# Fitting a nanobody to deoxycytidine triphosphate deaminase

A surface that mixes aromatic rings with charged side chains poses a double problem: a binder has to cover the rings closely, yet compensate each charge that it takes away from water. This site on bacterial deoxycytidine triphosphate deaminase is such a surface, with tyrosines, arginines, lysines and glutamates spread mostly over loops and helices. The binder is a 120-residue nanobody (VHH).

Target sequence: MKTDSTELSSPTGIYSDREIAAALADGHIVCDPAPARINGSSVDVTLGYYFYRAGSQGKERLFNPFDETDVRRYFGEYKIAKPWHEVRRRIANQSVAGIDSIKGINDDHPVIVLRPNERILAHTHEFIGILPPGTTSMQARSTTGRIGISACYCAGWGDPGYINRWTMEVHNLNENEYIVLPVGYRIAQIVFSATGPVATEYAKASGNYQANISADLAAVKAAWRPWMLLPRAYASPVELPQPVAGLSEGLL

Starting nanobody: EVQLVESGGGLVQAGGSLRLSCAASGFTVSSYDMTWYRQAPGKEREWVAAIEADGEIFYADSVKGRFTISRDNSKNTVYLQMNSLKPEDTAVYYCNVTILGDGGEPKQYWGQGTQVTVSS

Here is the predicted structure of the unmutated complex.
Amino acid sequence: MKTDSTELSSPTGIYSDREIAAALADGHIVCDPAPARINGSSVDVTLGYYFYRAGSQGKERLFNPFDETDVRRYFGEYKIAKPWHEVRRRIANQSVAGIDSIKGINDDHPVIVLRPNERILAHTHEFIGILPPGTTSMQARSTTGRIGISACYCAGWGDPGYINRWTMEVHNLNENEYIVLPVGYRIAQIVFSATGPVATEYAKASGNYQANISADLAAVKAAWRPWMLLPRAYASPVELPQPVAGLSEGLL
Amino acid sequence: EVQLVESGGGLVQAGGSLRLSCAASGFTVSSYDMTWYRQAPGKEREWVAAIEADGEIFYADSVKGRFTISRDNSKNTVYLQMNSLKPEDTAVYYCNVTILGDGGEPKQYWGQGTQVTVSS
């Protein structure tokens, strides 16, 4: 017996495009704005407007991510993507001569320029996630990787019930080339997977979101700020490992 | 209540100097990139100079060496010192900031502009 798309079974593995579409329609998956592209088993996510450059050139050669003041020193203030015509003039003054236009990027379109070997903190334009049960993973897009850009190191896992703009560690791995990325470029993709039941306390908290999905998303959007991209290791207790028995003898 | 108010424009002879001010309210100038633009009649608005939150400064080639951008954080004001003015510097000068808007969308704010006229 065959069913139409409105009668799909509950997902048991990685969500297909049909399962993603159904979950979007019933609010189990949230993506706002609507997905730029649904692939066979993923949703493309796009580059947002805000970013942090890293690597303050202060006199200190130590970055302490467990100190909030040092995190703020290291990353400085957030930046906002600027129209290509403004950015082009700035990078031409830094020995990237001869750039009059870039095919495929309008002069008025906001861009983020990645310097050679530069890593930035950026974000998805989309607020995206899945309610329990289910989980998410950010994955590279092959084209982006072939260009020499890493958008998601190994830490692309999203918990059940996490619905937000995703932070990305965008890295230009090219040794000598600047890369100009327009805002809205499909920089990565999100894979959705079924999970077994989550802990009762966690499931109860997430159940409240199901009753109020639109209101919960509106609150998430209203609360979102660019400094949420910054690492927060300073906000967690530091747990030092216990010495391994026998190894501390004779070591100092 | 984000507002930008430019002042200091006027008529000046070639070779002269003017200092433009951009007084800001509703945000802190040291937290954002502040930009000067200009627009001559019949021409597109053109970028002139910028001072970034971290203090880095950039100039258009046409004004480099003649114009100096600065800010006074205690007055929440950005300045454009214009020296060795030429008739081609005649334009309405605007300051601009882009700030976090509602829903995480950036929003641009412009001043009303100040007229600079350089006579030969």

Every statement about binding here comes from evaluating predicted interfaces, so both structures and outcomes are computed rather than measured. Residues are numbered sequentially along each chain, not by an antibody scheme. Each candidate is built on and compared with the baseline, the best design so far.

## 1. G103D

Binder Gly103, in CDR3, only grazes the target's Phe127, Arg165 and Lys221. If G103D is made, the binder is predicted to bind the target less well, so the baseline stands.

Despite the basic residues nearby, Asp103 forms no salt bridge and merely brushes Lys221. A carboxylate that sheds water without finding a partner may explain the loss. Several other contacts shift too, including a new salt bridge from binder Asp61 to target Arg89.

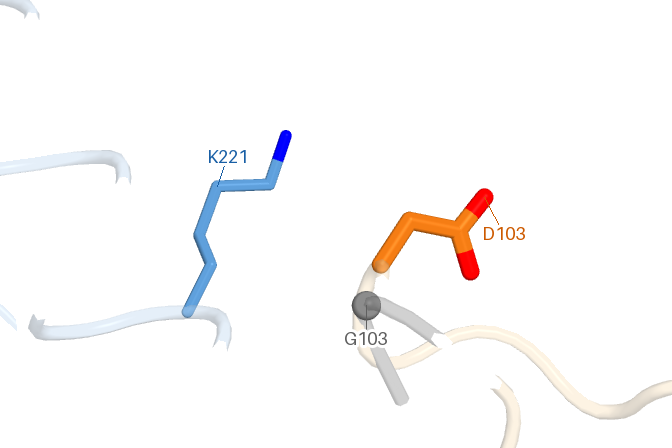
G103D beside target Lys221, with the old side chain in gray, the new one in orange and target residues in blue. In every panel, a dashed line is a polar contact in that particular model; the discussion ignores those that don't recur across predictions.

## 2. L100P

Binder Leu100, in CDR3, packs against the target's Tyr50 and Pro226. The predicted interaction between the target and the L100P variant benefits, and this candidate becomes the baseline.

Pro100 keeps both contacts and adds target Tyr78. Proline rings sit well against aromatic faces, and the extra contact plausibly outweighs two that disappear elsewhere: binder Trp47 against target Arg90, and a backbone hydrogen bond from binder Tyr59 to target Asn93.

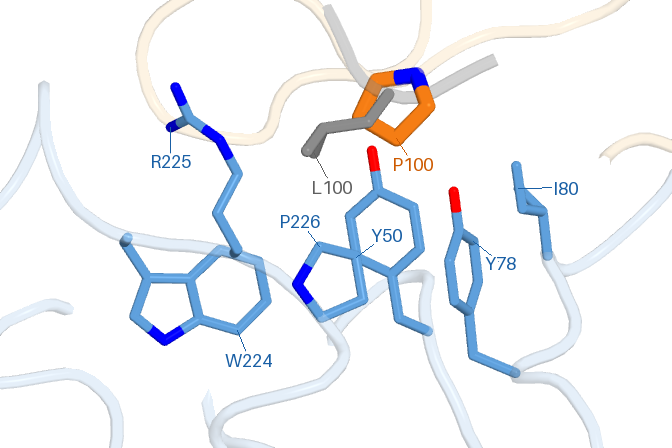
L100P among target residues including Tyr50, Tyr78 and Pro226.

## 3. D33E

Binder Asp33, in CDR1, rests against target Lys82 without forming a salt bridge. Once D33E is introduced, the modelled interaction strengthens, and the substitution is carried forward.

Longer by one methylene, Glu33 reaches target Arg90 and pairs with it. That salt bridge appears to be worth the closer approach to the like charge of target Glu86. Binder Glu56 also gains a hydrogen bond to target Gln94, and the Tyr59 bond returns.

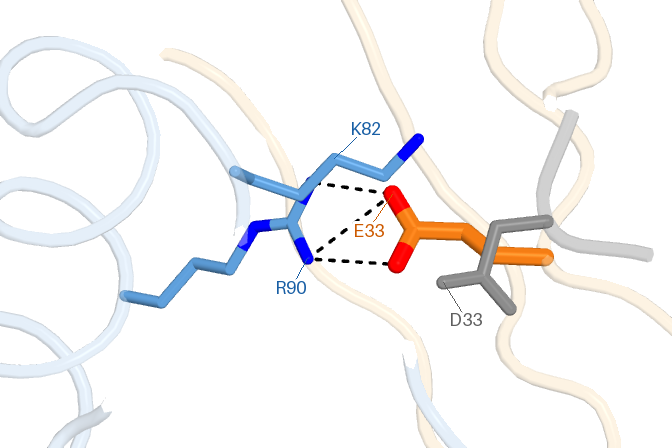
D33E with target Lys82 and Arg90.

## 4. F58W

Binder Phe58, in CDR2, lies against target Arg90. With F58W, the binder is expected to hold the target about as firmly, and the baseline keeps phenylalanine.

Trp58 packs against the same arginine, while the Glu56 hydrogen bond is lost. Either ring offers an aromatic face to the cationic side chain, so the larger one seems to add little.

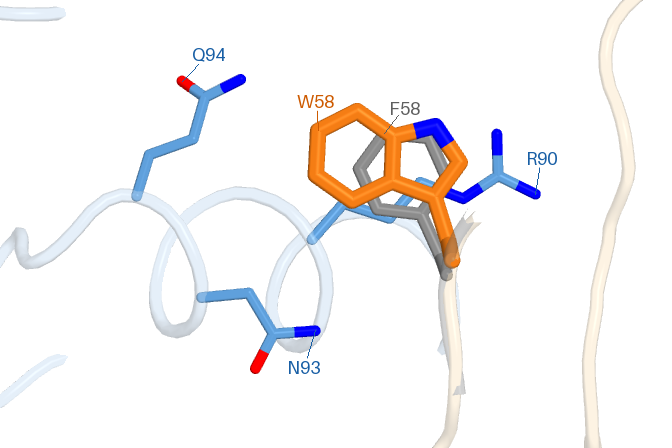
F58W with target Arg90, Asn93 and Gln94.

## 5. Y32W

Binder Tyr32, in CDR1, both packs against and hydrogen-bonds to target Tyr78. In the modelled complex, the Y32W variant binds far less favorably than the baseline and is dropped.

Trp32 retains the packing but not the hydrogen bond, and binder Glu56 loses its bond to target Gln94. The bulky indole may be hard to accommodate in an orientation that allows a polar contact.

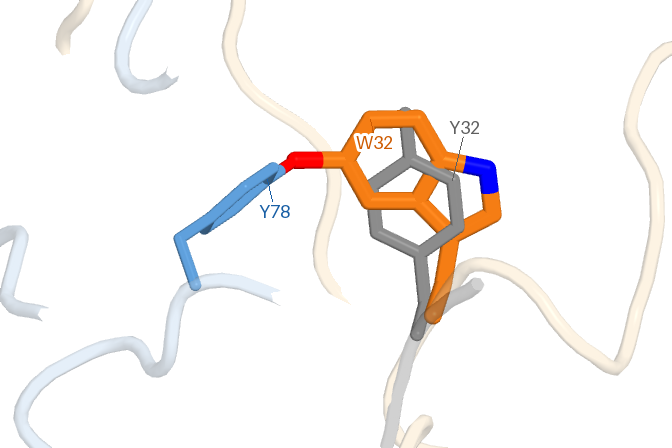
Y32W beside target Tyr78.

## 6. F58W + G103A

In the baseline, binder Phe58 packs against target Arg90, and Gly103 has only marginal contact with target Phe127, Arg165 and Lys221. The F58W + G103A variant gains predicted affinity, and both substitutions are kept.

Trp58 stays on Arg90. Ala103 packs against Lys221 and hydrogen-bonds to Arg165 through its backbone, although the bonds from binder Glu56 and Tyr59 are lost. Since F58W alone is neutral on the same baseline, the gain points to alanine. Its methyl group probably adds contact without the desolvation cost of aspartate.

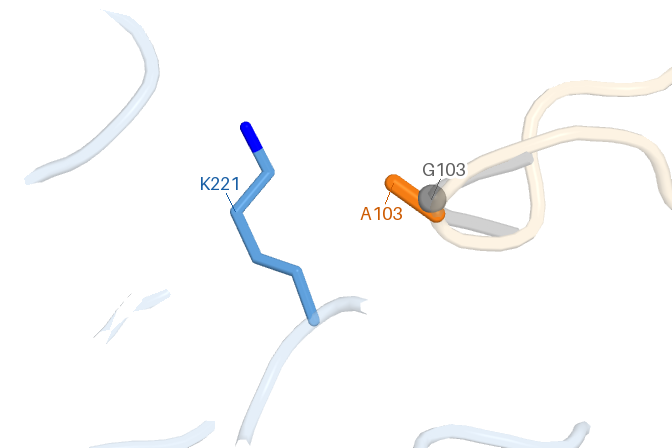
G103A beside target Lys221.

## 7. P106N

Binder Pro106, in CDR3, nestles against the target's Tyr49, Tyr50 and Ile80. If P106N is made, the binder is predicted to bind far worse, so proline stays.

The prediction yields no reliable binding arrangement, so new contacts cannot be described. Replacing a rigid, nonpolar ring with a flexible amide could compromise both the packing and the shape of the loop.

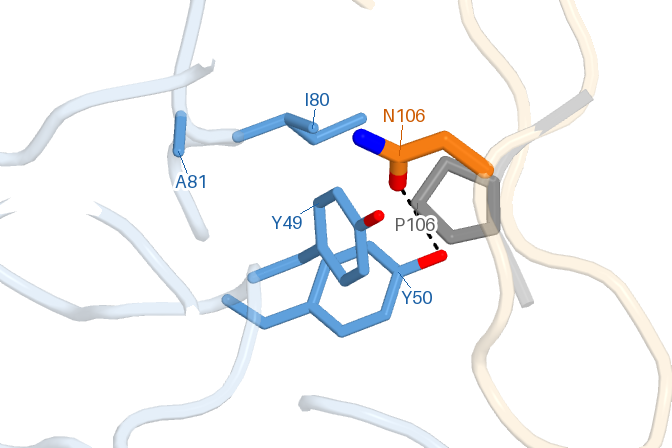
P106N with target Tyr49, Tyr50, Ile80 and Ala81.

## 8. Y32W

In the current baseline, binder Tyr32 makes only glancing contact with target Tyr78. The computed interaction between the target and this Y32W variant suffers severely, and the baseline is unchanged.

Trp32 packs against Tyr78, yet this time there is no tyrosine hydrogen bond to lose. The contacts therefore do not explain the penalty, though its recurrence suggests that indole is too large or wrongly shaped here.

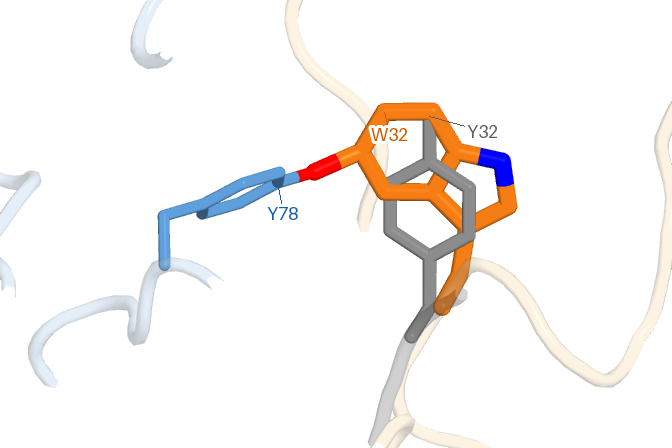
Y32W next to target Tyr78.

## 9. Y32H

The same binder Tyr32, just within reach of target Tyr78, now changes to histidine. Once Y32H is introduced, the predicted interaction strengthens, making this the new baseline.

His32 hydrogen-bonds to Tyr78. Imidazole is compact and can either donate or accept a hydrogen bond. Together with the tryptophan results, this suggests that a small polar ring suits the position better than more aromatic surface.

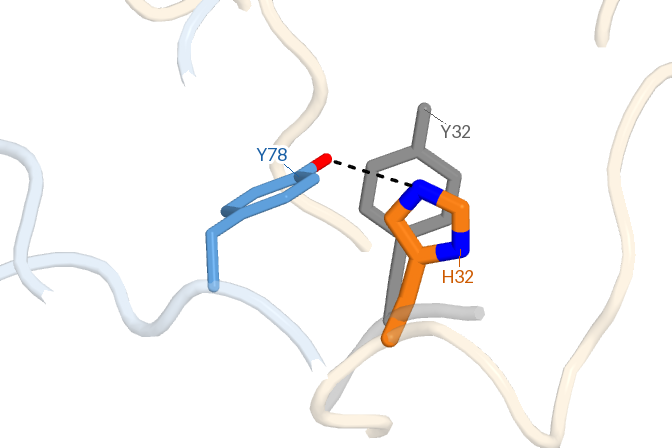
Y32H beside target Tyr78.

## 10. A53S

Binder Ala53, in CDR2, sits against target Glu77. With A53S, the modelled binder holds the target about as firmly, and alanine is retained.

Ser53 makes the same contact, and its hydroxyl gains no hydrogen bond to the target. The two small side chains appear interchangeable.

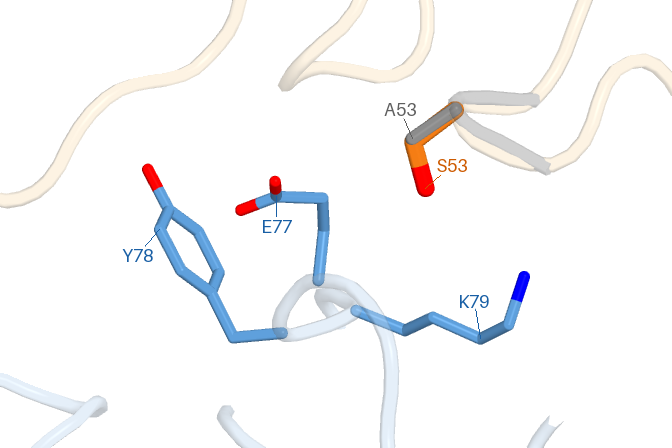
A53S with target Glu77, Tyr78 and Lys79.

## 11. S30G

Binder Ser30, in CDR1, has no consistent contact with the target. In the predicted complex, the S30G variant binds about as favorably as the baseline, which stays in place.

Gly30 also remains clear of the target. Any added backbone flexibility seems to matter little this far from the interface.

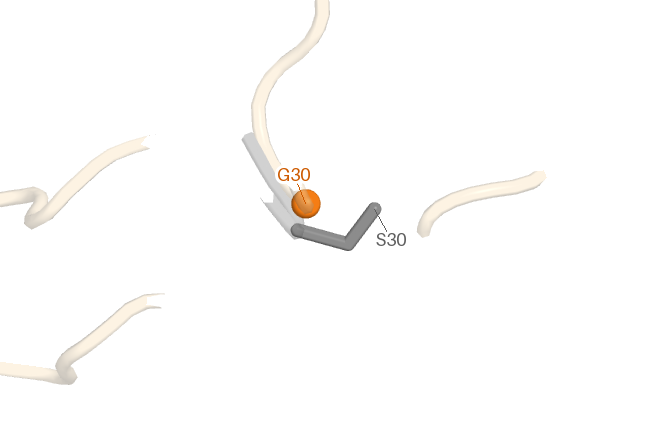
S30G, with no target residue close enough to be drawn.

## 12. W58F + G104I

Binder Trp58 packs against target Arg90, while Gly104, in CDR3, makes a backbone hydrogen bond to target Tyr50. The W58F + G104I variant loses predicted affinity, and neither substitution is kept.

Phe58 preserves the Arg90 contact. Ile104 keeps the backbone bond and packs against target Phe127, Arg165 and Lys221, but neighboring Ala103 loses its hold on the last two. The branched side chain may displace its neighbor, although this candidate cannot separate the two substitutions.

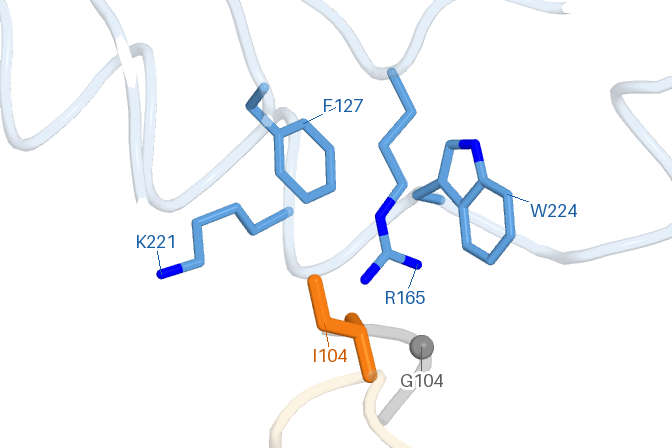
G104I with target Phe127, Arg165, Lys221 and Trp224.

## 13. P100N + E105D

In CDR3, binder Pro100 packs against target Tyr50, Tyr78 and Pro226, and Glu105 forms a salt bridge with target Arg165. If P100N + E105D is made, the binder is expected to bind about equally well, so the baseline remains.

Asn100 still packs against Tyr50 and Pro226 and now meets Tyr78 through a backbone hydrogen bond. Asp105 keeps the salt bridge. The backbone bond to Arg165 passes from binder Ala103 to Gly104, and His32 loses its bond to Tyr78. These exchanges may roughly cancel, but the separate effects are unknown.

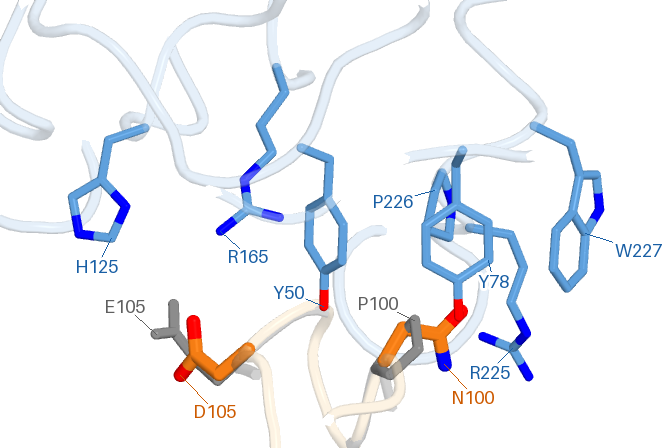
P100N + E105D among target residues including Tyr50, Tyr78, Arg165 and Pro226.

## 14. G104T

Binder Gly104 contacts the target through its backbone hydrogen bond to Tyr50. The modelled interaction between the target and the G104T variant suffers, and glycine stays.

Thr104 keeps that bond, adds one to target Arg165 and packs against target Trp224. However, binder Ala103 again loses its contacts with Arg165 and Lys221. Threonine and isoleucine both branch at the β-carbon, so the shared pattern suggests crowding in this turn that new contacts do not repay.

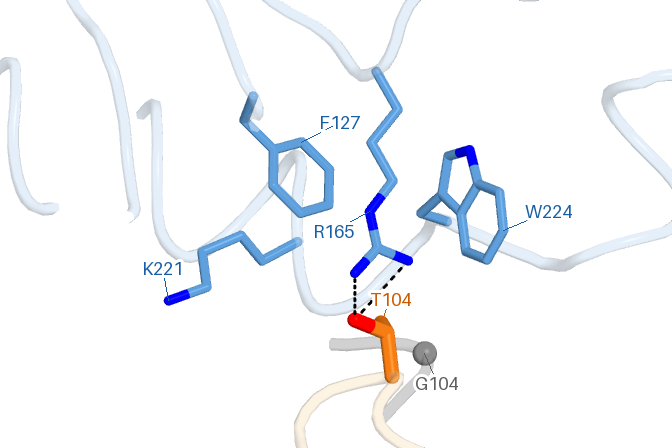
G104T with target Phe127, Arg165, Lys221 and Trp224.

## 15. P106K

In this baseline, binder Pro106 packs against target Tyr49 and Tyr50. Once P106K is introduced, the predicted interaction weakens sharply, and the candidate is set aside.

Lys106 touches Tyr49 and Ile80 but leaves Tyr50. Gains elsewhere, including a salt bridge from binder Glu33 to target Lys82, do not compensate. As with asparagine, a flexible polar side chain seems a poor replacement for proline against these rings.

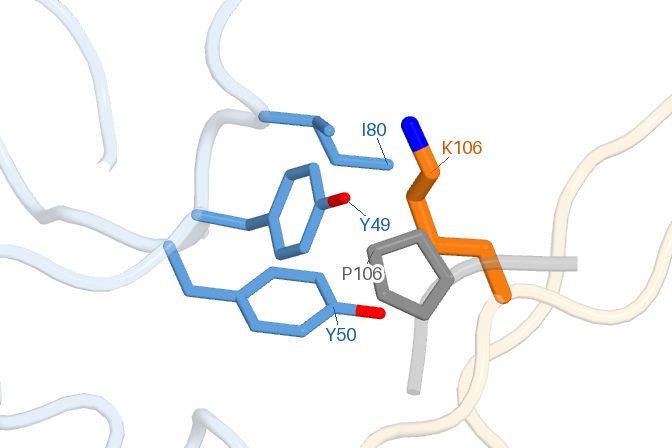
P106K with target Tyr49, Tyr50 and Ile80.

## The resulting design

The best design is candidate 9, which carries Y32H + D33E + F58W + L100P + G103A. It is predicted to bind far better than the starting nanobody, and its interface is modelled with confidence.

Final sequence: EVQLVESGGGLVQAGGSLRLSCAASGFTVSSHEMTWYRQAPGKEREWVAAIEADGEIWYADSVKGRFTISRDNSKNTVYLQMNSLKPEDTAVYYCNVTIPGDAGEPKQYWGQGTQVTVSS

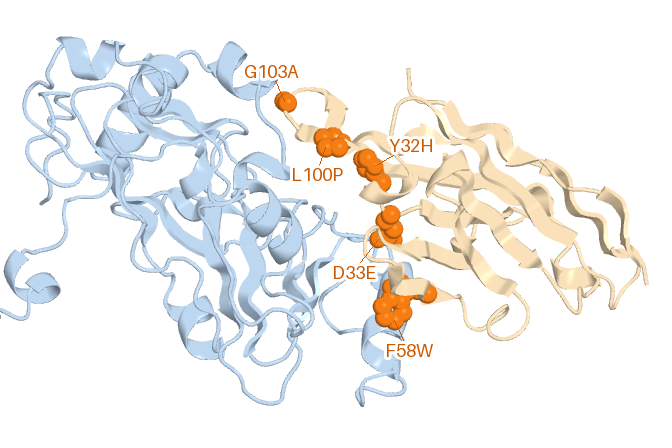
The whole final complex, with the target in pale blue, the binder in pale orange and side chains that differ from the start as orange spheres.

## What this target wants from a binder

The predictions favor compact residues against the target's tyrosines. Binder Pro106 covers Tyr49 and Tyr50, His32 hydrogen-bonds to Tyr78, and Pro100 spans Tyr50, Tyr78 and Pro226. Position 100 allows some latitude, since asparagine is tolerated alongside Asp105. Near target Arg165 and Lys221, the preferred pair is Ala103 followed by Gly104, both making backbone hydrogen bonds.

Acidic side chains are favored where they reach a basic partner: binder Glu33 with target Arg90, and Glu105 with Arg165. Binder Glu52, Asp54 and Asp61 add salt bridges to target Lys79, Arg90 and Arg89, but are never varied here. Position 58 accepts phenylalanine or tryptophan against Arg90, and positions 30 and 53 tolerate the small changes tried.

The predictions argue against tryptophan at 32, aspartate at 103, β-branched side chains at 104, and asparagine or lysine in place of Pro106.